The target is a DNA alkylation repair enzyme from Eubacteriales.

Target sequence: MKDSRELTDVRKELELLADEPYRVFHSRLLPGTENILGVRVPRLWKLARRLVKEEGSGYLGRAGDDTYEEIMLQGMVIGLLKEDTGQMLKRLPAFMAKAENWAHCDIVCSGLKKVKDDRESVLAFLKPYISSEREFEARFAIVLLLDYYIDEDYIDTTLELLQQAVHPGYYVKMAVAWALSVCYVQFPEKTLACMREGQFDDFTYNKALQKITESFRVDKEEKTFIRSLKR

Starting nanobody, numbered sequentially along its chain: QVQLVESGGGLVQAGGSLRLSCAASGSDFDFLDMGWYRQAPGKQREVVATSSRSGNTNYADSVKGRFTISRDNDKNTVDLQMNNLKPEDTADYYCRAYLVYGGDGASSYWGQGTQVTVSS

A model of the two together, with the target as the first chain:
């Protein structure tokens, strides 16, 4: 990169990529989110990869906050930078404070591949966010757990932390229910024990049961048993 | 609404290979947990392989080591590479998408299926 005056005009790129039928559809799934241009997620990933290639971390210093897509790109870029996990963790709080919806959380979390390089540091980082008063900071932490911390090494810690996620927001409760359903598929006995003995509210508990019955891996007889546990 | 179209089924001799493909439209693929199911005549539909939106994969014990699920978010496809096929793999194979929209309006979508027949 020899000529910085040729920086990508991100807002113009997003406006050219905007898909009005998609915008109408997707906006209905993001109540309360304003300024959605309607750019499909694969197009956003491609643009994020280009921004990283052309500008690296320098893009984050000029990134815009005016649209749903511009905020998403910031999180995407953080996950794509060729920096170690510690550097990624230093950048994440600025994005997390801007996250306004479930899509910001879920899409960006899926791109944070460097979590696997140092799961202990990321776990220490996410723990205080589990109880955050900001709905989408708490959701972000829960989605990190479900994406990267459901295995033999971390299942007990994950279940314990999910119990601590008590924010009353709908999208926190849904993320906890979702995470419990993923835990159940791989660790049914531990997860049911946690759900029976934990202090989950009835909404979160019953929603987790519903998501278990919607799972890819649960057969008809098991679904009947799970439904019988409803409160 | 999500639409799923499977392809790649057919007749193959035991020990052979097939590659199934599922193309998704109508929603961003990055929000979809994807899976392949199969149903042999007279049996319940069973999961074969899954690929979560974050790339975690799981396989039924009967296909581990022989089948590989892969997804391509740029093409909106999920494929199932089936190697060392056995007559007991004979079934209708179905693609399933589960929409992970932040937890509300959870929906499951199915393709129409593609037939795989493994002859001895």

All structures and outcomes here are computed predictions, with no affinity measurements behind them.

What does D30L/S54N do to the starting nanobody? Its D30, in CDR1, rests against target V41, while S54, in CDR2, touches target S110 and hydrogen-bonds to D147.

The pair is predicted to be severely damaging, and the starting design remains the current lead. The variant cannot be placed reliably on the target, so there are no new contacts to interpret, and neither change can be blamed alone.

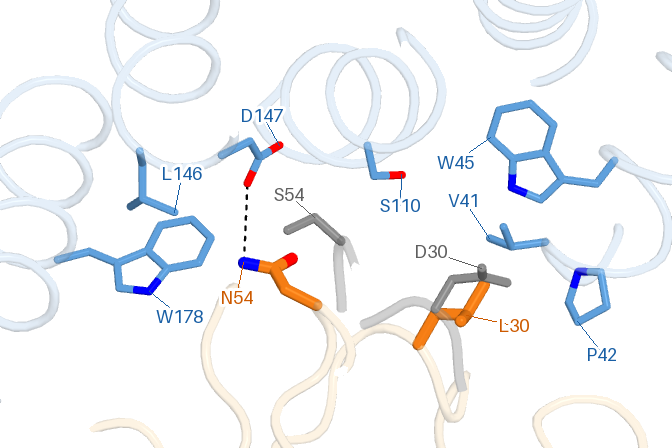
D30L/S54N near target V41, W45, S110 and D147, with old side chains in gray, new ones in orange and target residues in blue. The close-ups each come from a single predicted structure, whose polar contacts are dashed; the discussion ignores those that don't recur across predictions.

How does N58Y fare? This CDR2 asparagine only grazes target R217.

It is predicted to improve binding and becomes the current lead. Y58 lies against R217, probably because a broad ring covers more of an arginine than a short amide can. Contacts around target F216 also shift, with binder W110 joining in as T50 drops away.

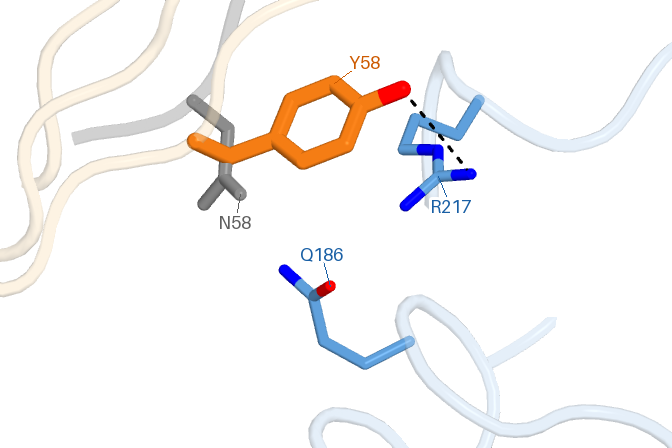
N58Y beside target Q186 and R217.

What happens with G103E in CDR3, where the glycine backbone hydrogen-bonds to target K211?

The change is predicted to be tolerated, with no gain, and is not kept. The glutamate finds no lasting partner, despite the opposite charge of K211. Binder Y101 also loses target F25, and binder G102 loses its bond to target R139. The contacts do not explain why these losses cost so little.

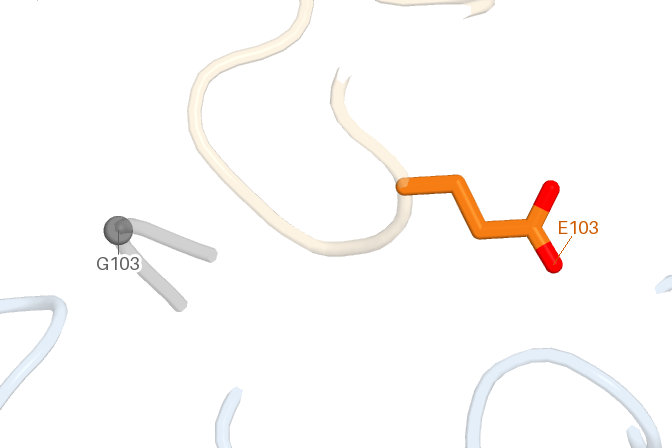
G103E, with the old binder superimposed on the new pose and no target residue near enough to show.

What is the effect of D30I on its own? The binder's aspartate still sits against target V41.

This variant comes out behind in the prediction and is dropped. I30 meets target I107 instead, and neighbouring binder F31 also loses V41. A branched, nonpolar side chain may seat this part of CDR1 less well than an acidic one, even though it finds a hydrophobic partner.

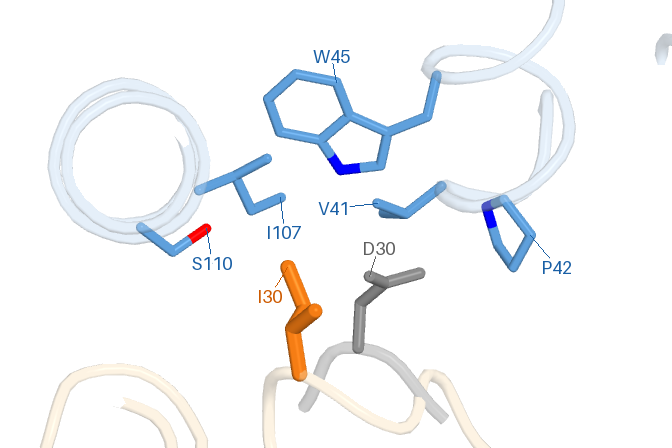
D30I among target V41, P42, W45, I107 and S110.

And S54V? The CDR2 serine touches target S110 and D147, hydrogen-bonds to D147, and bonds through its backbone to target K113.

The modelled interface improves, and S54V joins N58Y in the current lead. Valine gives up the hydrogen bond to D147 but retains the other contacts, so the hydroxyl appears dispensable. Elsewhere, binder D33, Y37 and T50 engage target F216 as binder W110 lets go. The gain may owe as much to that resettling as to the valine itself.

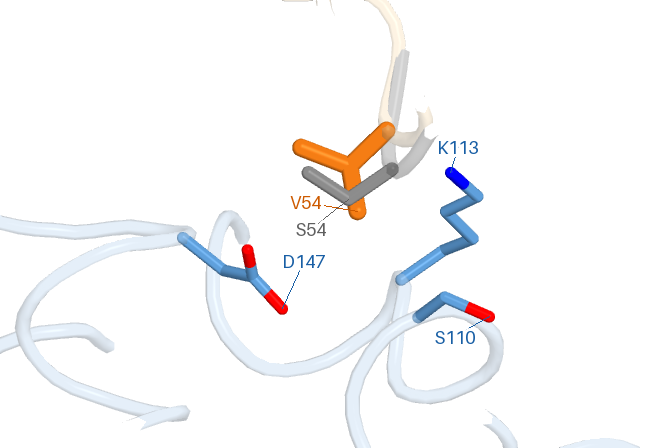
S54V next to target S110, K113 and D147.

What comes of G105L, at a CDR3 glycine with no consistent target contact?

Leucine is expected to help, and it is carried forward. L105 leans on target E214, while the backbones of binder G102 and G103 gain hydrogen bonds to target R139 and K211, respectively. A few contacts go, including binder R96's bond to the E214 backbone. Glutamate has a nonpolar stem beneath its charged tip, and leucine may use that surface to steady the loop.

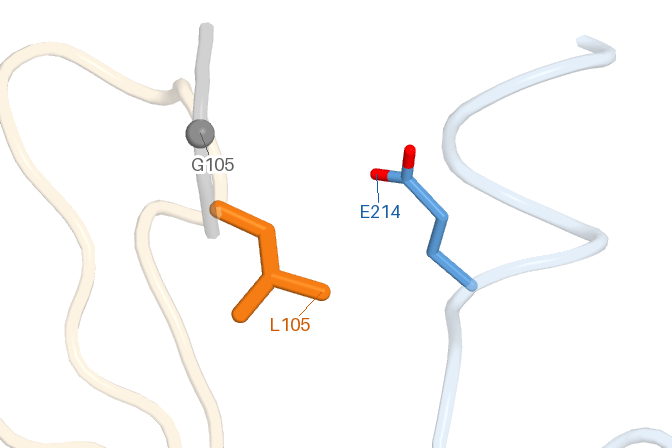
G105L beside target E214, with the old binder overlaid on the new pose.

How does L105W compare, replacing the leucine that rests on target E214?

It is predicted to impair binding, so leucine stays. W105 makes no stable contact with the target, and binder D104 loses its salt bridge to target K211. Although binder Y98 picks up E214, the rigid indole is probably too bulky to settle where leucine does.

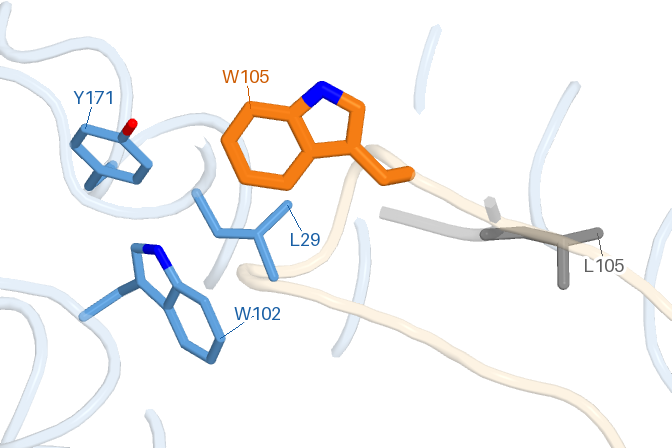
L105W with target L29, W102 and Y171, the old binder superimposed on the new pose.

What about Y58R? In the current lead, this CDR2 tyrosine lies against target F216 and R217.

The prediction is essentially unchanged, and tyrosine is retained. R58 turns to target V185, touching it and hydrogen-bonding to its backbone, while binder T50 takes up contact with R217. Binder D74 also gains a salt bridge to target R49. One set of interactions seems to substitute for the other.

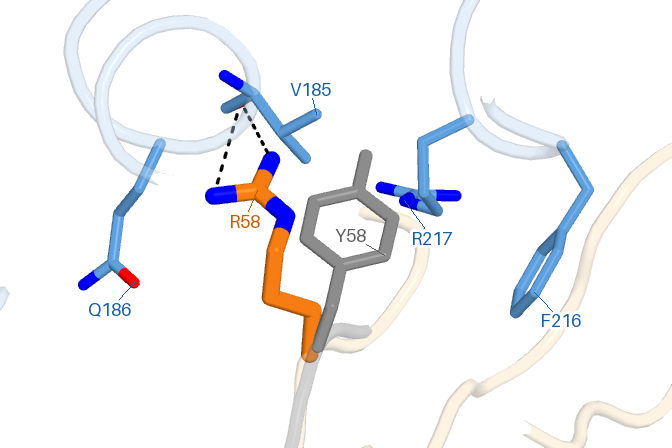
Y58R among target V185, Q186, F216 and R217.

What does D28G do? This CDR1 aspartate hydrogen-bonds to target Y22 and the backbone of V41, and touches P42.

Removing the side chain is expected to hurt, and the variant is set aside. G28 holds none of those contacts, and a salt bridge from binder D74 to target R49 does not make up for them. The aspartate probably anchors CDR1, and glycine may loosen the loop as well.

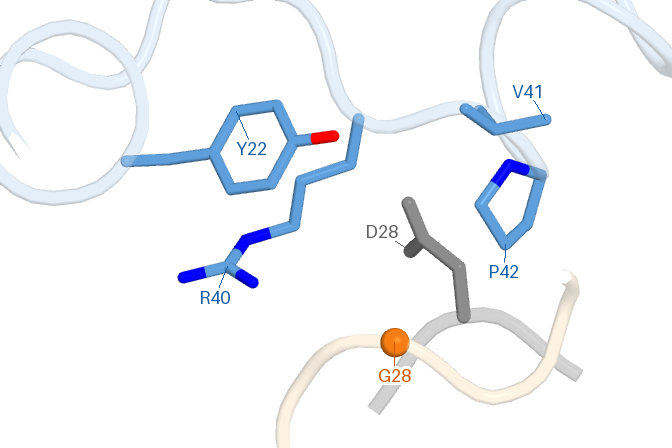
D28G near target Y22, R40, V41 and P42.

How does D30E turn out, given that the binder's aspartate now touches target V41 and hydrogen-bonds to W45?

Glutamate is predicted to be tolerated but offers no advantage, so D30 remains. E30 preserves both interactions and also rests against W45, while binder D28 loses its bond to target Y22 and its contact with P42. Taken with D30I, this suggests that an acidic group matters more here than its exact reach.

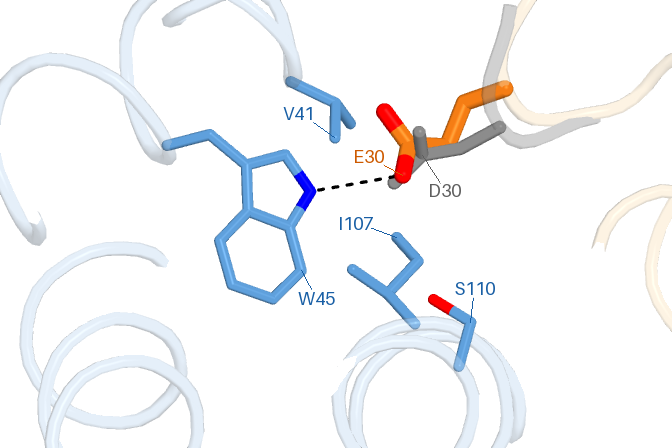
D30E with target V41, W45, I107 and S110.

What follows from Y98S, which removes a CDR3 ring lying against target F216?

The variant comes out level in the prediction and is not adopted. Serine makes no persistent target contact, so the ring seems to contribute little in this design. Other binder residues, including T50 and Y58, already surround F216 and may cushion the loss.

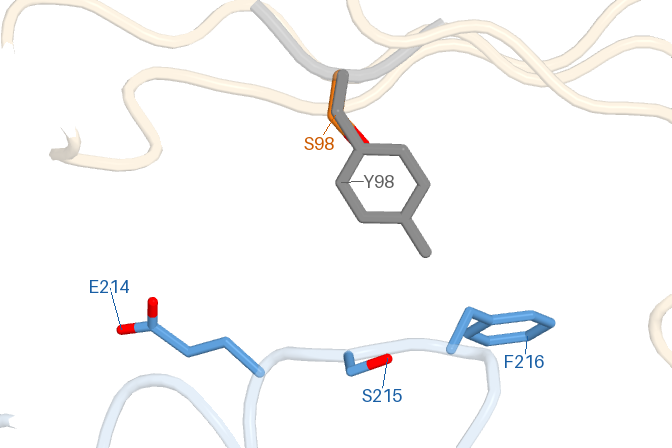
Y98S beside target E214, S215 and F216.

Where does L105H leave the design? The CDR3 leucine it replaces contacts target E214.

The modelled interface deteriorates, and the current lead stands. Like tryptophan, histidine finds no steady partner, and the salt bridge between binder D104 and target K211 disappears. Since this smaller ring also fails to engage, shape and polarity probably matter along with size.

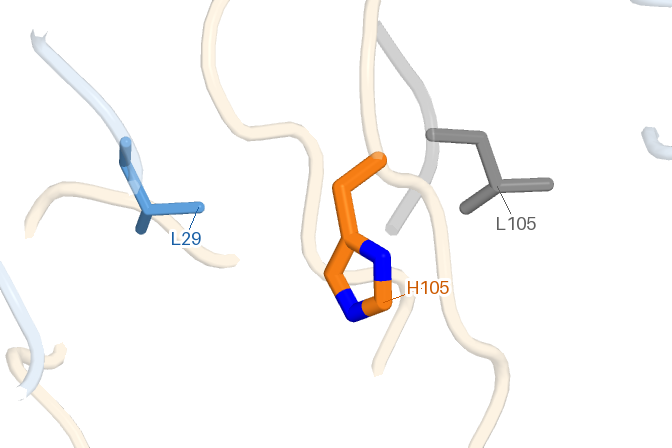
L105H with target L29, the old binder overlaid on the new pose.

What if V54S restores the original CDR2 serine? The valine touches target S110 and D147, with a backbone hydrogen bond to K113.

The reversal is predicted to be neutral, and valine is kept. Serine holds the same contacts and recovers its hydrogen bond to D147. Valine's earlier advantage therefore seems to depend on the rest of the binder: with L105 present, either residue serves.

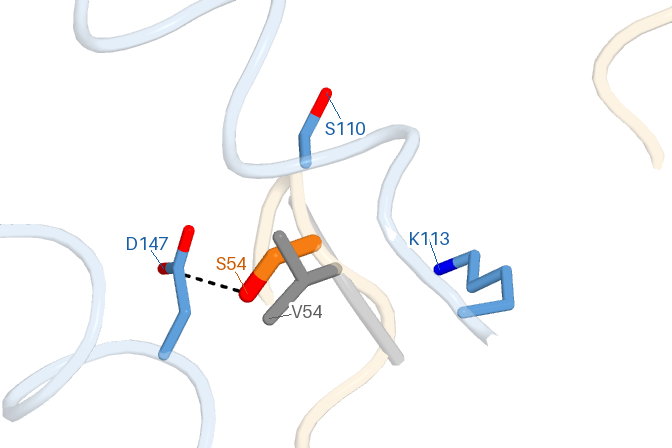
V54S next to target S110, K113 and D147.

What does L105K bring, putting a positive charge where the binder's leucine meets target E214?

Lysine is predicted to be damaging and is discarded. It only brushes target E214 and S215 and forms no salt bridge, with no contacts changing elsewhere. The likely cost is the loss of leucine's close fit, which tryptophan and histidine also give up. A flexible, charged side chain may stay in water even with an opposite charge nearby.

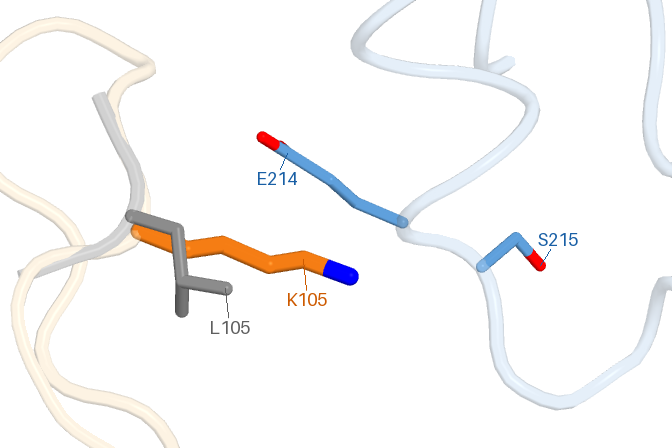
L105K beside target E214 and S215.

How does the design respond to R53H? This CDR2 arginine forms a salt bridge with target D147 and hydrogen-bonds to the backbone of target D106.

The variant comes out far behind in the prediction, so arginine stays. H53 touches target W178 but makes neither polar interaction. Histidine is shorter and mostly uncharged at neutral pH, so it probably lacks both the reach and the charge that this acidic site calls for.

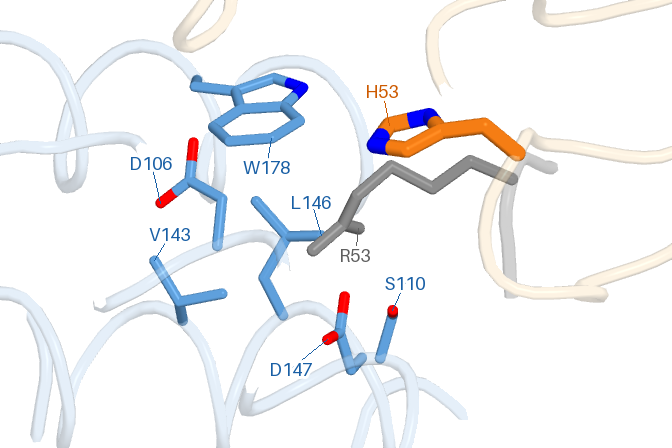
R53H among target D106, S110, D147 and W178.

What is the result of Y101S? The CDR3 tyrosine nestles against target F25, L29 and W102.

The change is predicted to impair binding and is not taken up. S101 keeps only W102, and the adjacent binder G102 and G103 lose their backbone bonds to target R139 and K211. The ring likely both covers this hydrophobic patch and positions the stretch of loop that follows.

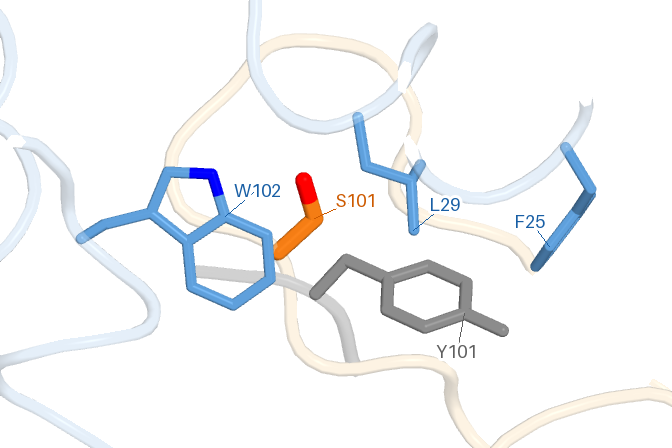
Y101S with target F25, L29 and W102.

What happens with T50W/D104E? Binder T50, in CDR2, touches target F216, and binder D104, in CDR3, forms a salt bridge with target K211.

Together the changes are predicted to be advantageous, and both enter the current lead. W50 keeps the contact with F216. E104 forms its salt bridge with target K207 instead, hydrogen-bonds to Y170 and touches M174. Binder Y98 also gains contact with target S215 and bonds to the backbones of E214 and F216. A larger aromatic surface and a longer acidic side chain could each contribute, but no variant separates their effects.

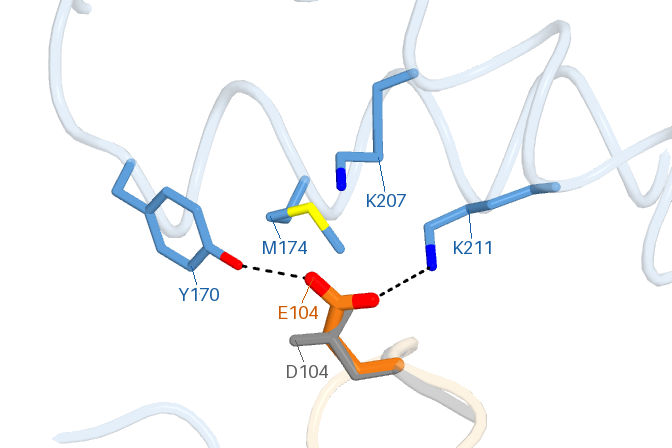
D104E among target Y170, M174, K207 and K211.

Which design is best overall? It carries T50W/S54V/N58Y/D104E/G105L, comes out far ahead of the starting nanobody in the prediction, and has a confidently modelled interface.

Its sequence: QVQLVESGGGLVQAGGSLRLSCAASGSDFDFLDMGWYRQAPGKQREVVAWSSRVGNTYYADSVKGRFTISRDNDKNTVDLQMNNLKPEDTADYYCRAYLVYGGELASSYWGQGTQVTVSS

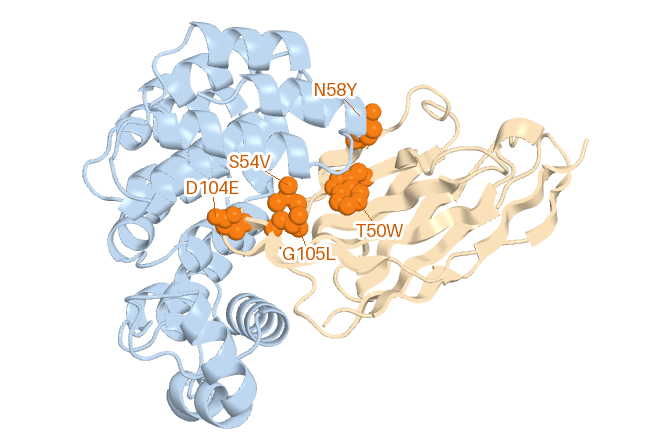
The whole final complex, with the target in pale blue, the binder in pale orange and the side chains that differ from the start as orange spheres.

What does this target want from a binder?

The predictions favor polar anchors combined with well-fitted nonpolar contacts. The clearest anchor is binder R53, long and positive enough to link target D147 with the D106 backbone. In CDR1, they favor D28 for its hydrogen bonds to target Y22 and V41, and either acidic residue at binder position 30. In CDR3, they favor the ring of Y101 against target F25, L29 and W102, and leucine at position 105 against target E214.

Around target F216 and R217, tyrosine at binder position 58 is preferred to asparagine, and arginine does about as well as tyrosine. Binder W50 and E104 are supported only as a pair. There is some latitude at binder positions 54, 98 and 103, at least in the designs where they were varied.

The predictions argue against removing the binder's D28 side chain, putting isoleucine at 30, trading R53 for histidine, shrinking Y101 to serine, or replacing L105 with tryptophan, histidine or lysine.